# Designing a nanobody against the protease Prp

The target is the ribosomal processing cysteine protease Prp from Helcococcus, with this sequence: MIKVKIKKRKDYITGFEMSGHAEFDKFGKDIVCAAASMLAYNTIDTFTDLLKLKDYIKYSVKDNLINFELEPEIQEINMHDSQLILKKFELGMKSLVAQYGDYVKIYYTEV

The starting binder is a nanobody, or single antibody domain: QVQLVESGGGSVQAGGSLRLSCAASGYPVSDLTIGWFRQAPGKEREGVAALIGKYGVAYYADSVKGRFTVSLDNAKNTVYLQMNSLKPEDTALYYCAAVPRTIPFLNREESYDYWGQGTQVTVSA

The two are predicted to dock like this:
Amino acid sequence: MIKVKIKKRKDYITGFEMSGHAEFDKFGKDIVCAAASMLAYNTIDTFTDLLKLKDYIKYSVKDNLINFELEPEIQEINMHDSQLILKKFELGMKSLVAQYGDYVKIYYTEV
Amino acid sequence: QVQLVESGGGSVQAGGSLRLSCAASGYPVSDLTIGWFRQAPGKEREGVAALIGKYGVAYYADSVKGRFTVSLDNAKNTVYLQMNSLKPEDTALYYCAAVPRTIPFLNREESYDYWGQGTQVTVSA
């Protein structure tokens, strides 16, 4: 079971946490785990490599847990793109849940 | 162009340990995904472990989990495969492979662009 927690303050997404993503054999064989993990990694990569906002995010990546948060200062630096990318992540996860809801679940937490 | 050179192979008795090195040039290992593969005689090459350099996170095939550990040394631009509690079935030619991006299928040979020459590991009973 992959669990995705989207952290929100009203309509503002502050971050996400993904747990239960695949081990090596499943990651390379389980298409749901591969898709979910790639959505998470690509989101982080977009902030670091395309938007160049590494100093305005915090993240940790472990074998069973990915955690991502925006620093509050990012609102003054790049509100539009940061929210677009996180909303894109949410949209992708909702698509996975729609087809694979037995294997992926989304939760929302007010922060 | 990424160039990869494996080293550290050899012969050990079952229960022993070896550390393989994959020295990279042309690209920082922190920007690479590194895969370790092995090919035993008469068998197809199989994925053993992988490291996503950017995140420092490693993944392992079930057959080696708990016995093998991947790590990196940015200063030497080198990735290590520490192999503990070796078994005769770990005997194989070991390869490191690299790709300059995050990939969804870490244990697939076709995901990797660059390959080392291989280093032999022989584990006797």
């Amino acid at each position: 079971m992959i669990k995705v927690k989207i952290k929100k303050r009203k309509d503002y997404i502050t971050g996400f946490e993904m747990s239960g993503h695949a081990e090596f054999d499943k990651f390379g064989k389980d298409i749901v785990c591969a898709a979910a993990s790639m959505l998470a990694y690509n989101t982080i990569d977009t902030f670091t490599d395309l938007l160049k906002l590494k100093d305005y995010i915090k993240y940790s990546v472990k074998d069973n847990l990915i955690n991502f948060e925006l620093e509050p200062e990012i609102q003054e630096i790049n509100m539009h793109d940061s929210q677009l990318i996180l909303k894109k992540f949410e949209l992708g996860m909702k698509s996975l849940v729609a087809q694979y809801g037995d294997y992926v679940k989304i939760y929302y937490t007010e922060v | 162009q990424v160039q990869l050179v494996e080293s550290g192979g050899g012969s050990v008795q079952a229960g022993g340990s070896l550390r393989l090195s994959c020295a990279a040039s042309g690209y920082p290992v922190s920007d690479l995904t590194i895969g370790w593969f092995r090919q035993a005689p008469g068998k197809e090459r199989e994925g053993v472990a992988a490291l996503i350099g950017k995140y420092g996170v490693a993944y392992y095939a079930d057959s080696v989990k708990g016995r093998f550990t991947v790590s990196l040394d940015n200063a030497k631009n080198t990735v290590y495969l520490q192999m503990n509690s070796l078994k005769p079935e770990d005997t194989a030619l070991y390869y490191c492979a690299a790709v300059p991006r995050t990939i969804p299928f870490l244990n697939r040979e076709e995901s990797y662009d660059y390959w080392g020459q291989g280093t032999q590991v022989t584990v006797s009973a």

The site centers on a helical stretch of the target that includes Ala34, Met38, Tyr41 and the acidic Asp45 and Asp49. It is flanked by a strand carrying Tyr59 and Val61 and by a loop around Gly28. The nanobody reaches it with two of its binding loops, CDR2 and CDR3. Residues are numbered sequentially along each chain, without an antibody numbering scheme.

Every structure and change in binding described here comes from computation, and none from measurement. In each trial, a script mutates the best design so far, called the parent.

Trial 1. The binder gets tyrosine in place of Ile52, phenylalanine in place of Ile103 and tyrosine in place of Phe105. In CDR2, Ile52 rests on the target's Tyr41, while in CDR3, Ile103 grazes its Met38 and Phe105 lies against its Gly28 and Ala34. The predicted effect is strongly negative. No reliable bound arrangement emerges, so there are no new contacts to inspect. All three side chains grow, which makes crowding plausible, but none can be singled out.

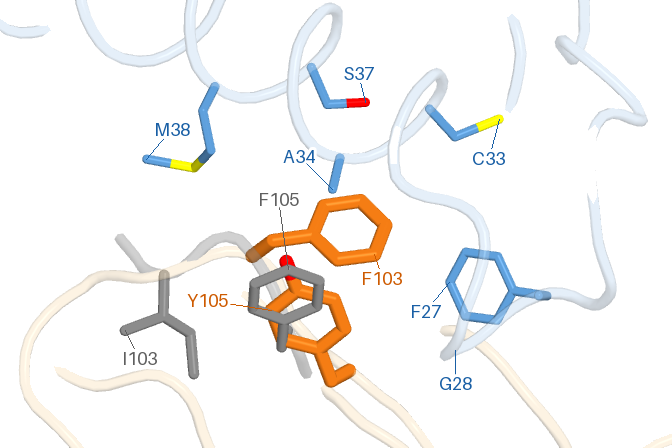
Binder mutations Ile103Phe and Phe105Tyr near target Gly28, Ala34 and Met38, with old side chains gray, new ones orange and target residues blue. Here and below, any dashes link polar atoms that lie close in one sampled model; the discussion ignores those that don't recur across predictions.

Trial 2. Tryptophan goes in place of the binder's Tyr55, aspartate in place of Ala58 and phenylalanine in place of Leu106. Tyr55, in CDR2, nestles among target Tyr41, Ile44, Tyr59 and Val61 and hydrogen bonds to Asp45; the other two make no consistent contact. This variant is predicted to bind much more weakly, and its placement is uncertain. One possible cause is that tryptophan is bulkier than tyrosine and lacks its hydroxyl.

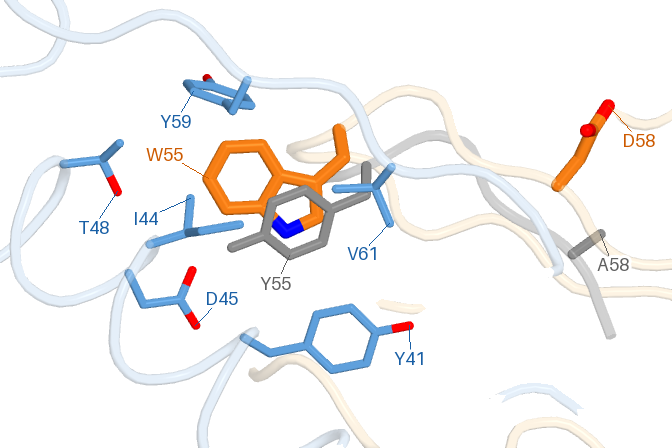
Binder mutations Tyr55Trp and Ala58Asp, with target Tyr41, Ile44, Asp45 and Val61.

Trial 3. CDR3 takes threonine in place of both Ile103 and Pro104, and phenylalanine in place of Arg108. Pro104 sits against target Met38, Ile103 just brushes it, and Arg108 has no regular partner. The variant comes out ahead in the prediction and becomes the parent. Thr104 hydrogen bonds to the backbone of target Ala34 and fits against Ala34, Ser37, Met38 and Tyr41. Thr103 only skims target Met38, as Phe108 does Gly28. Threonine offers a hydroxyl and a methyl in little space, which may suit this helix face, although the three mutations share the credit.

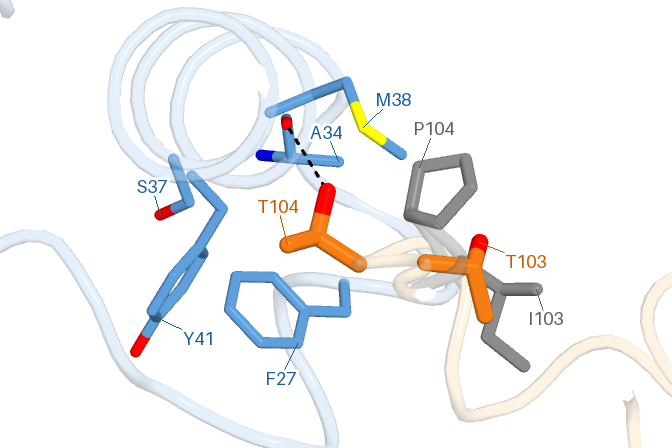
Binder mutations Pro104Thr and Ile103Thr, with target Ala34, Ser37, Met38 and Tyr41.

Trial 4. The mutations are leucine in place of Val57, which leans on Val61 in the target's strand, and arginine in place of Leu106, which in this parent meets target Phe24. The pair is predicted to be deleterious. Leu57 contacts target Lys62 instead of Val61, and Arg106 finds no lasting partner. Giving up two hydrophobic contacts may account for the loss.

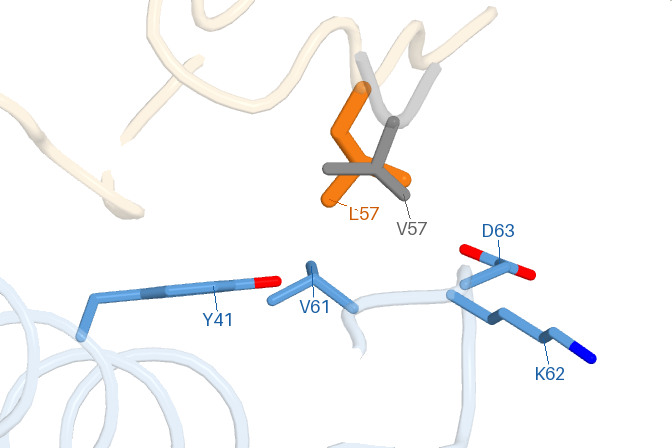
Binder mutation Val57Leu, with target Tyr41, Val61 and Lys62.

Trial 5. The binder receives phenylalanine in place of both Ile52 and Leu106, and valine in place of Thr104. Ile52 and Leu106 touch target Tyr41 and Phe24, respectively, and Thr104 bonds to the backbone of target Ala34. In the prediction, the variant comes out far behind, without a dependable pose. Valine has threonine's shape but no hydroxyl, so a lost hydrogen bond could contribute, as could either new ring.

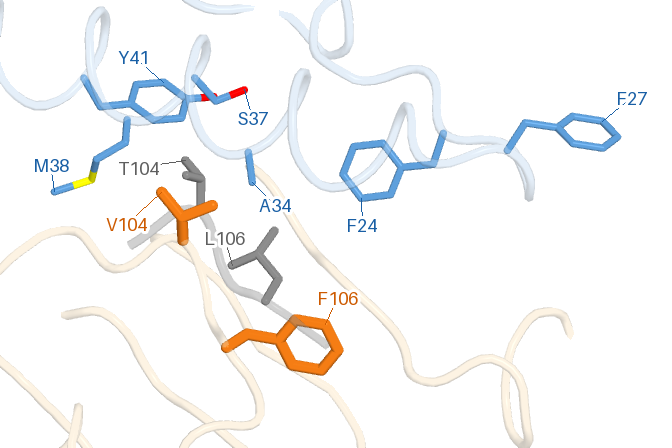
Binder mutations Thr104Val and Leu106Phe, with target Phe24, Ala34, Met38 and Tyr41.

Trial 6. This trial puts valine in place of the binder's Tyr55 and isoleucine in place of Thr104. Both old residues combine packing with a hydrogen bond, to target Asp45 and Ala34 respectively. The design is predicted to bind far worse and cannot be placed with confidence. Neither new side chain can hydrogen bond, and valine is probably too short to span helix and strand as tyrosine does.

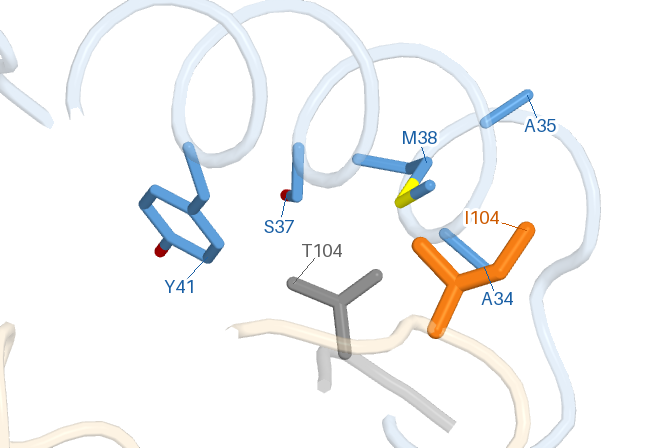
Binder mutation Thr104Ile, with target Ala34, Ser37, Met38 and Tyr41.

Trial 7. The only mutation is tyrosine in place of Thr104, which is tucked against target Ala34, Ser37, Met38 and Tyr41. It is predicted to be strongly deleterious. No trustworthy complex results, but here the effect belongs to one position. Tyrosine keeps a hydroxyl, yet carries it at the end of a large ring that probably cannot fit so close to the helix.

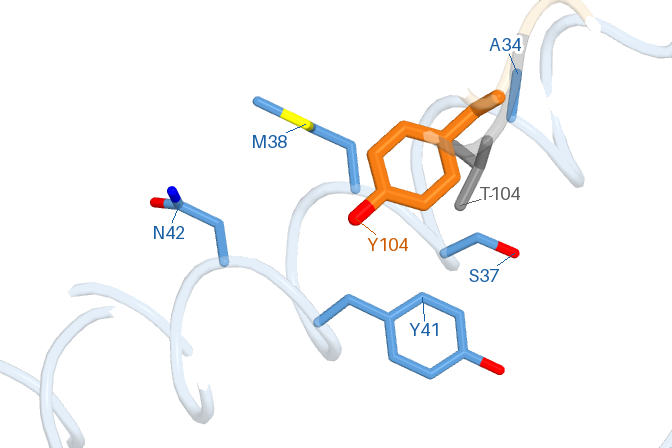
Binder mutation Thr104Tyr, with target Ala34, Ser37, Met38 and Tyr41.

Trial 8. CDR2 gets tyrosine in place of Ile52, a neighbor of target Tyr41. The variant is predicted to bind more weakly. Tyr52 still lies against Tyr41, so the contacts do not explain the difference. A compact aliphatic side chain may simply fit that ring better.

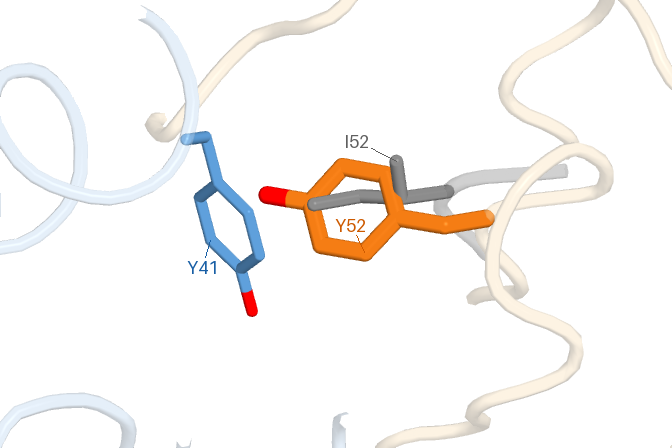
Binder mutation Ile52Tyr, with target Tyr41.

Trial 9. Alanine goes in place of the binder's Val57, which rests on target Val61. The predicted effect is positive, and Ala57 is carried forward. It makes only glancing contact with target Tyr41 and Val61, so added packing is an unlikely explanation. A smaller residue may let CDR2 settle more comfortably, which also fits the result with leucine in trial 4.

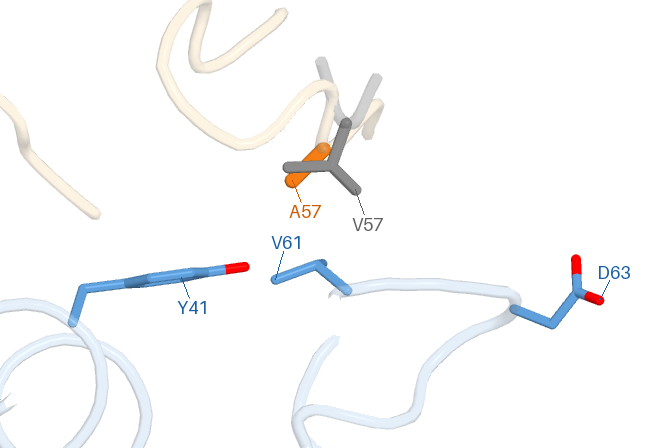
Binder mutation Val57Ala, with target Tyr41, Val61 and Asp63.

Trial 10. CDR3 receives proline in place of both Thr103 and Thr104, and leucine in place of Asn107. On the target, Thr103 brushes Met38, Thr104 bonds to Ala34, and Asn107 lies against Phe24. This design comes out far behind in the prediction, with no well-defined pose. The starting design accommodates Pro104, but restoring it removes threonine's hydroxyl, and consecutive prolines may force an unsuitable loop shape.

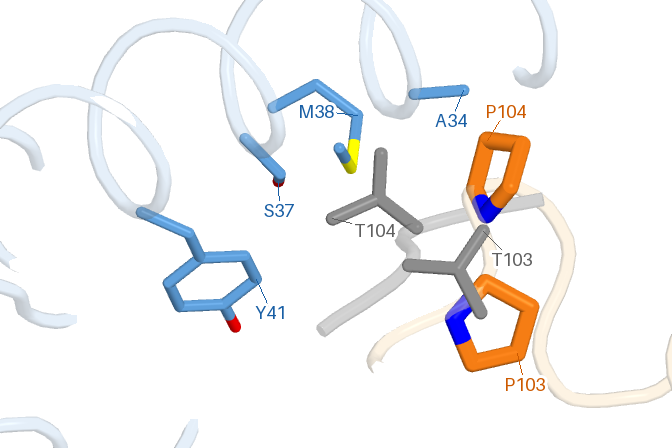
Binder mutations Thr104Pro and Thr103Pro, with target Ala34, Ser37, Met38 and Tyr41.

Trial 11. The binder takes serine in place of Leu106, which sits against target Phe24. The variant is predicted to bind much worse. Ser106 hardly reaches Phe24, and the loop's other contacts rearrange. Thr102 and Thr104 lose their packing against target Tyr41, and Thr104 also leaves target Ser37. Meanwhile, Thr103 picks up target Tyr41 and Asn42, and Phe105 meets target Phe24. Leucine seems to serve in this parent as a hydrophobic anchor that keeps CDR3 in register.

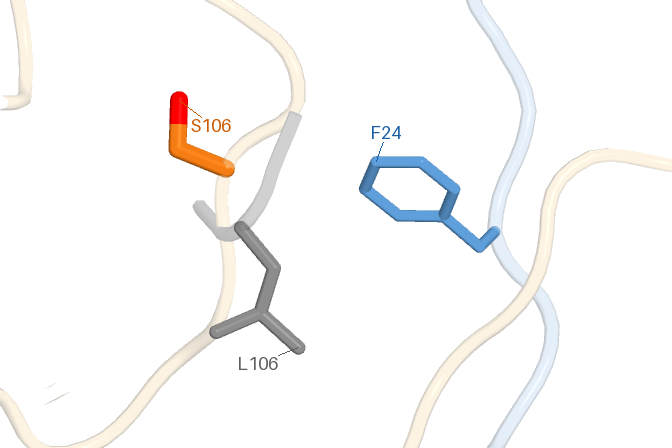
Binder mutation Leu106Ser, with target Phe24.

Trial 12. The mutations are leucine in place of Thr102, glutamine in place of Thr104 and phenylalanine in place of Leu106, all in CDR3. Thr102 touches target Tyr41 and hydrogen bonds to Asp45, while Thr104 and Leu106 engage target Ala34 and Phe24. The predicted effect is large and negative, and the binding geometry is unresolved. Longer side chains may disrupt the threonines' close hydrogen bonds, though the individual costs cannot be separated.

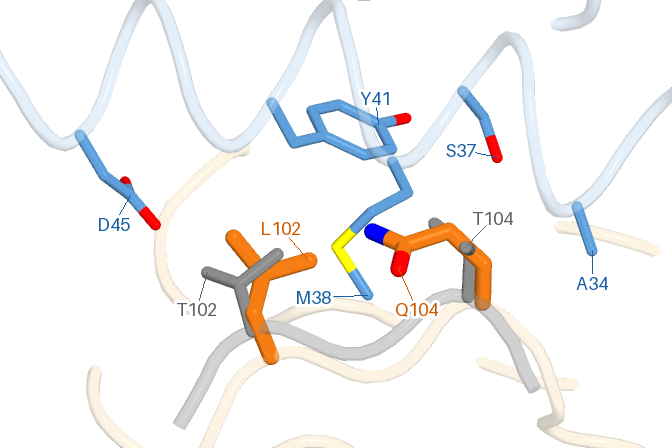
Binder mutations Thr104Gln and Thr102Leu, with target Ala34, Tyr41 and Asp45.

Trial 13. This variant has tryptophan in place of Tyr55 and lysine in place of Leu106. In the parent, Tyr55 bridges the target's helix and strand and bonds to both the side chain and backbone of Asp45, while Leu106 contacts target Phe24. The combination is predicted to be highly deleterious, leaving no credible pose. Tryptophan may fit poorly, as suspected in trial 2, and lysine puts a charge where a hydrophobic contact was.

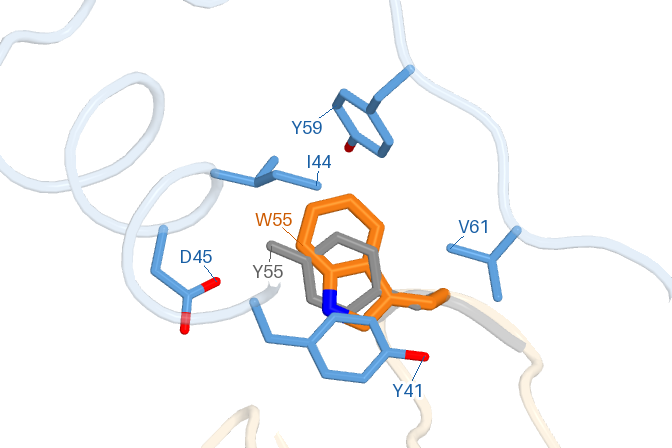
Binder mutation Tyr55Trp, laid onto the parent's pose, with target Tyr41, Ile44, Asp45 and Val61.

Trial 14. CDR3 gets alanine in place of Leu106 and phenylalanine in place of Asn107. Both old residues touch target Phe24. The design is predicted to bind more tightly and becomes the parent. The pose shifts: Phe107 lies along target Phe27, Gly28 and Lys29, and its backbone hydrogen bonds to that of Gly28. Ala106 grazes Gly28, and binder Phe108 gains contact with target Lys29. The binder's Tyr59 gives up its contact with target Phe24 and its hydrogen bond to Tyr41, while binder Asp62 is no longer near the like-charged target Asp25. A new aromatic anchor on the target's loop may make leucine dispensable, although neither mutation is tested alone.

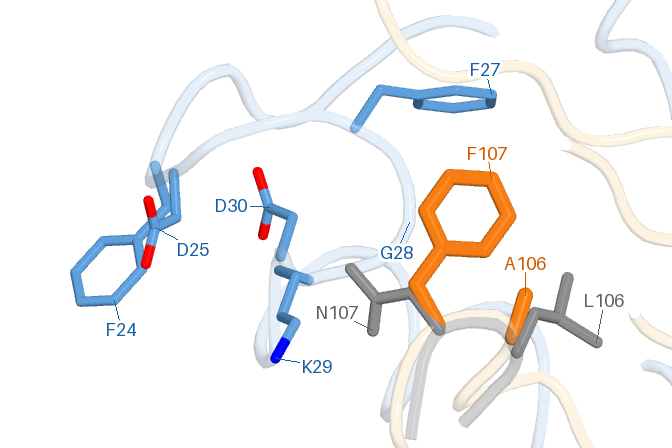
Binder mutations Asn107Phe and Leu106Ala, with target Phe24, Phe27, Gly28 and Lys29.

Trial 15. Arginine goes in place of the binder's Ile52 and alanine in place of Thr102. Both old side chains contact target Tyr41, and Thr102 also bonds to target Asp45. The result is predicted to bind far more weakly, and its position on the target is unclear. Alanine has no hydroxyl to offer Asp45, and a long, charged arginine may be a poor substitute for isoleucine's compact hydrophobic surface.

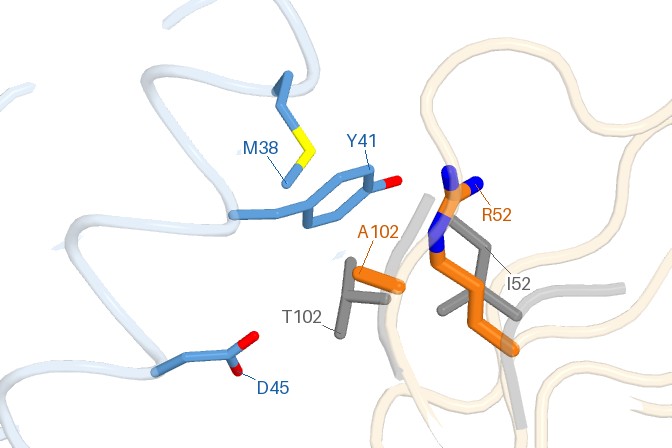
Binder mutations Thr102Ala and Ile52Arg, with target Met38, Tyr41 and Asp45.

Trial 16. The binder receives leucine in place of Tyr55, phenylalanine in place of its own Tyr59 and tyrosine in place of Phe108. Tyr55 engages target Asp45 and the hydrophobic patch beside it, while the other two touch target Phe27 and Lys29, respectively. The variant comes out far behind in the prediction, with no reliable structure to examine. Losing the ring and hydroxyl at position 55 is a likely cause, but the other mutations may contribute.

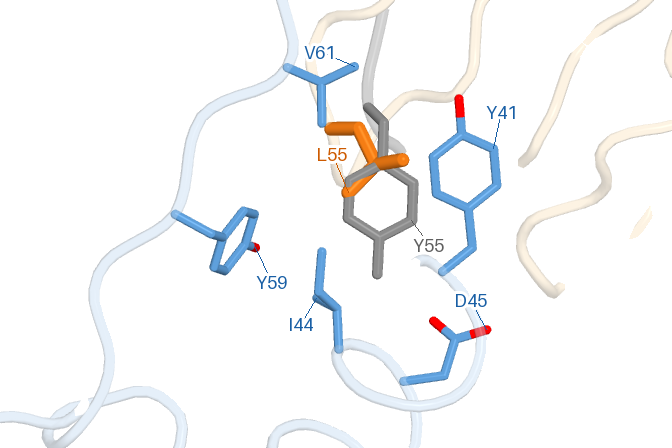
Binder mutation Tyr55Leu, with target Tyr41, Ile44, Asp45, Tyr59 and Val61.

The best design overall is the one from trial 14: QVQLVESGGGSVQAGGSLRLSCAASGYPVSDLTIGWFRQAPGKEREGVAALIGKYGAAYYADSVKGRFTVSLDNAKNTVYLQMNSLKPEDTALYYCAAVPRTTTFAFFEESYDYWGQGTQVTVSA

It differs from the start by Ala57, Thr103, Thr104, Ala106, Phe107 and Phe108. It is predicted to bind far better than the starting nanobody, and its interface is modelled with confidence.

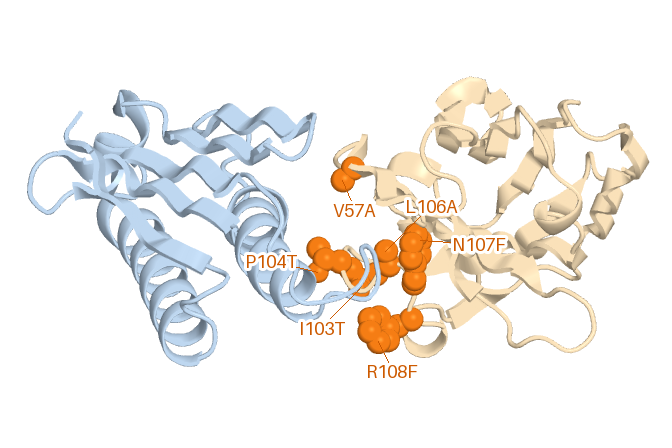
The whole final complex, with the target pale blue, the binder pale orange and the side chains that differ from the start as orange spheres.

The predictions favor a binder that surrounds target Tyr41 and supplies polar partners for target Asp45. In CDR2, that means a compact hydrophobic residue at 52, a small one at 57, and tyrosine at 55 to bridge helix and strand while hydrogen bonding. Binder Lys54 forms salt bridges with target Asp45 and Asp49 and a hydrogen bond to Thr48, though no trial tests it.

In CDR3, the predictions favor threonines at 102 and 104, small enough to lie close to the helix and able to bond to target Asp45 and the Ala34 backbone. Binder Phe105 covers target Ala34 and Met38. The next stretch appears to need a hydrophobic anchor, either Leu106 on target Phe24 or, preferably, Phe107 on the target's Phe27 to Lys29 loop, flanked by Ala106 and Phe108.

The clearest things to avoid in the binder are tyrosine at 104 or 52, and serine at 106 while leucine is the anchor, since each is predicted to be deleterious alone. Every variant that replaces Tyr55, Thr102 or Thr104 also comes out far behind in the prediction, though mostly alongside other mutations, so these residues that both pack and hydrogen bond are the safest to keep.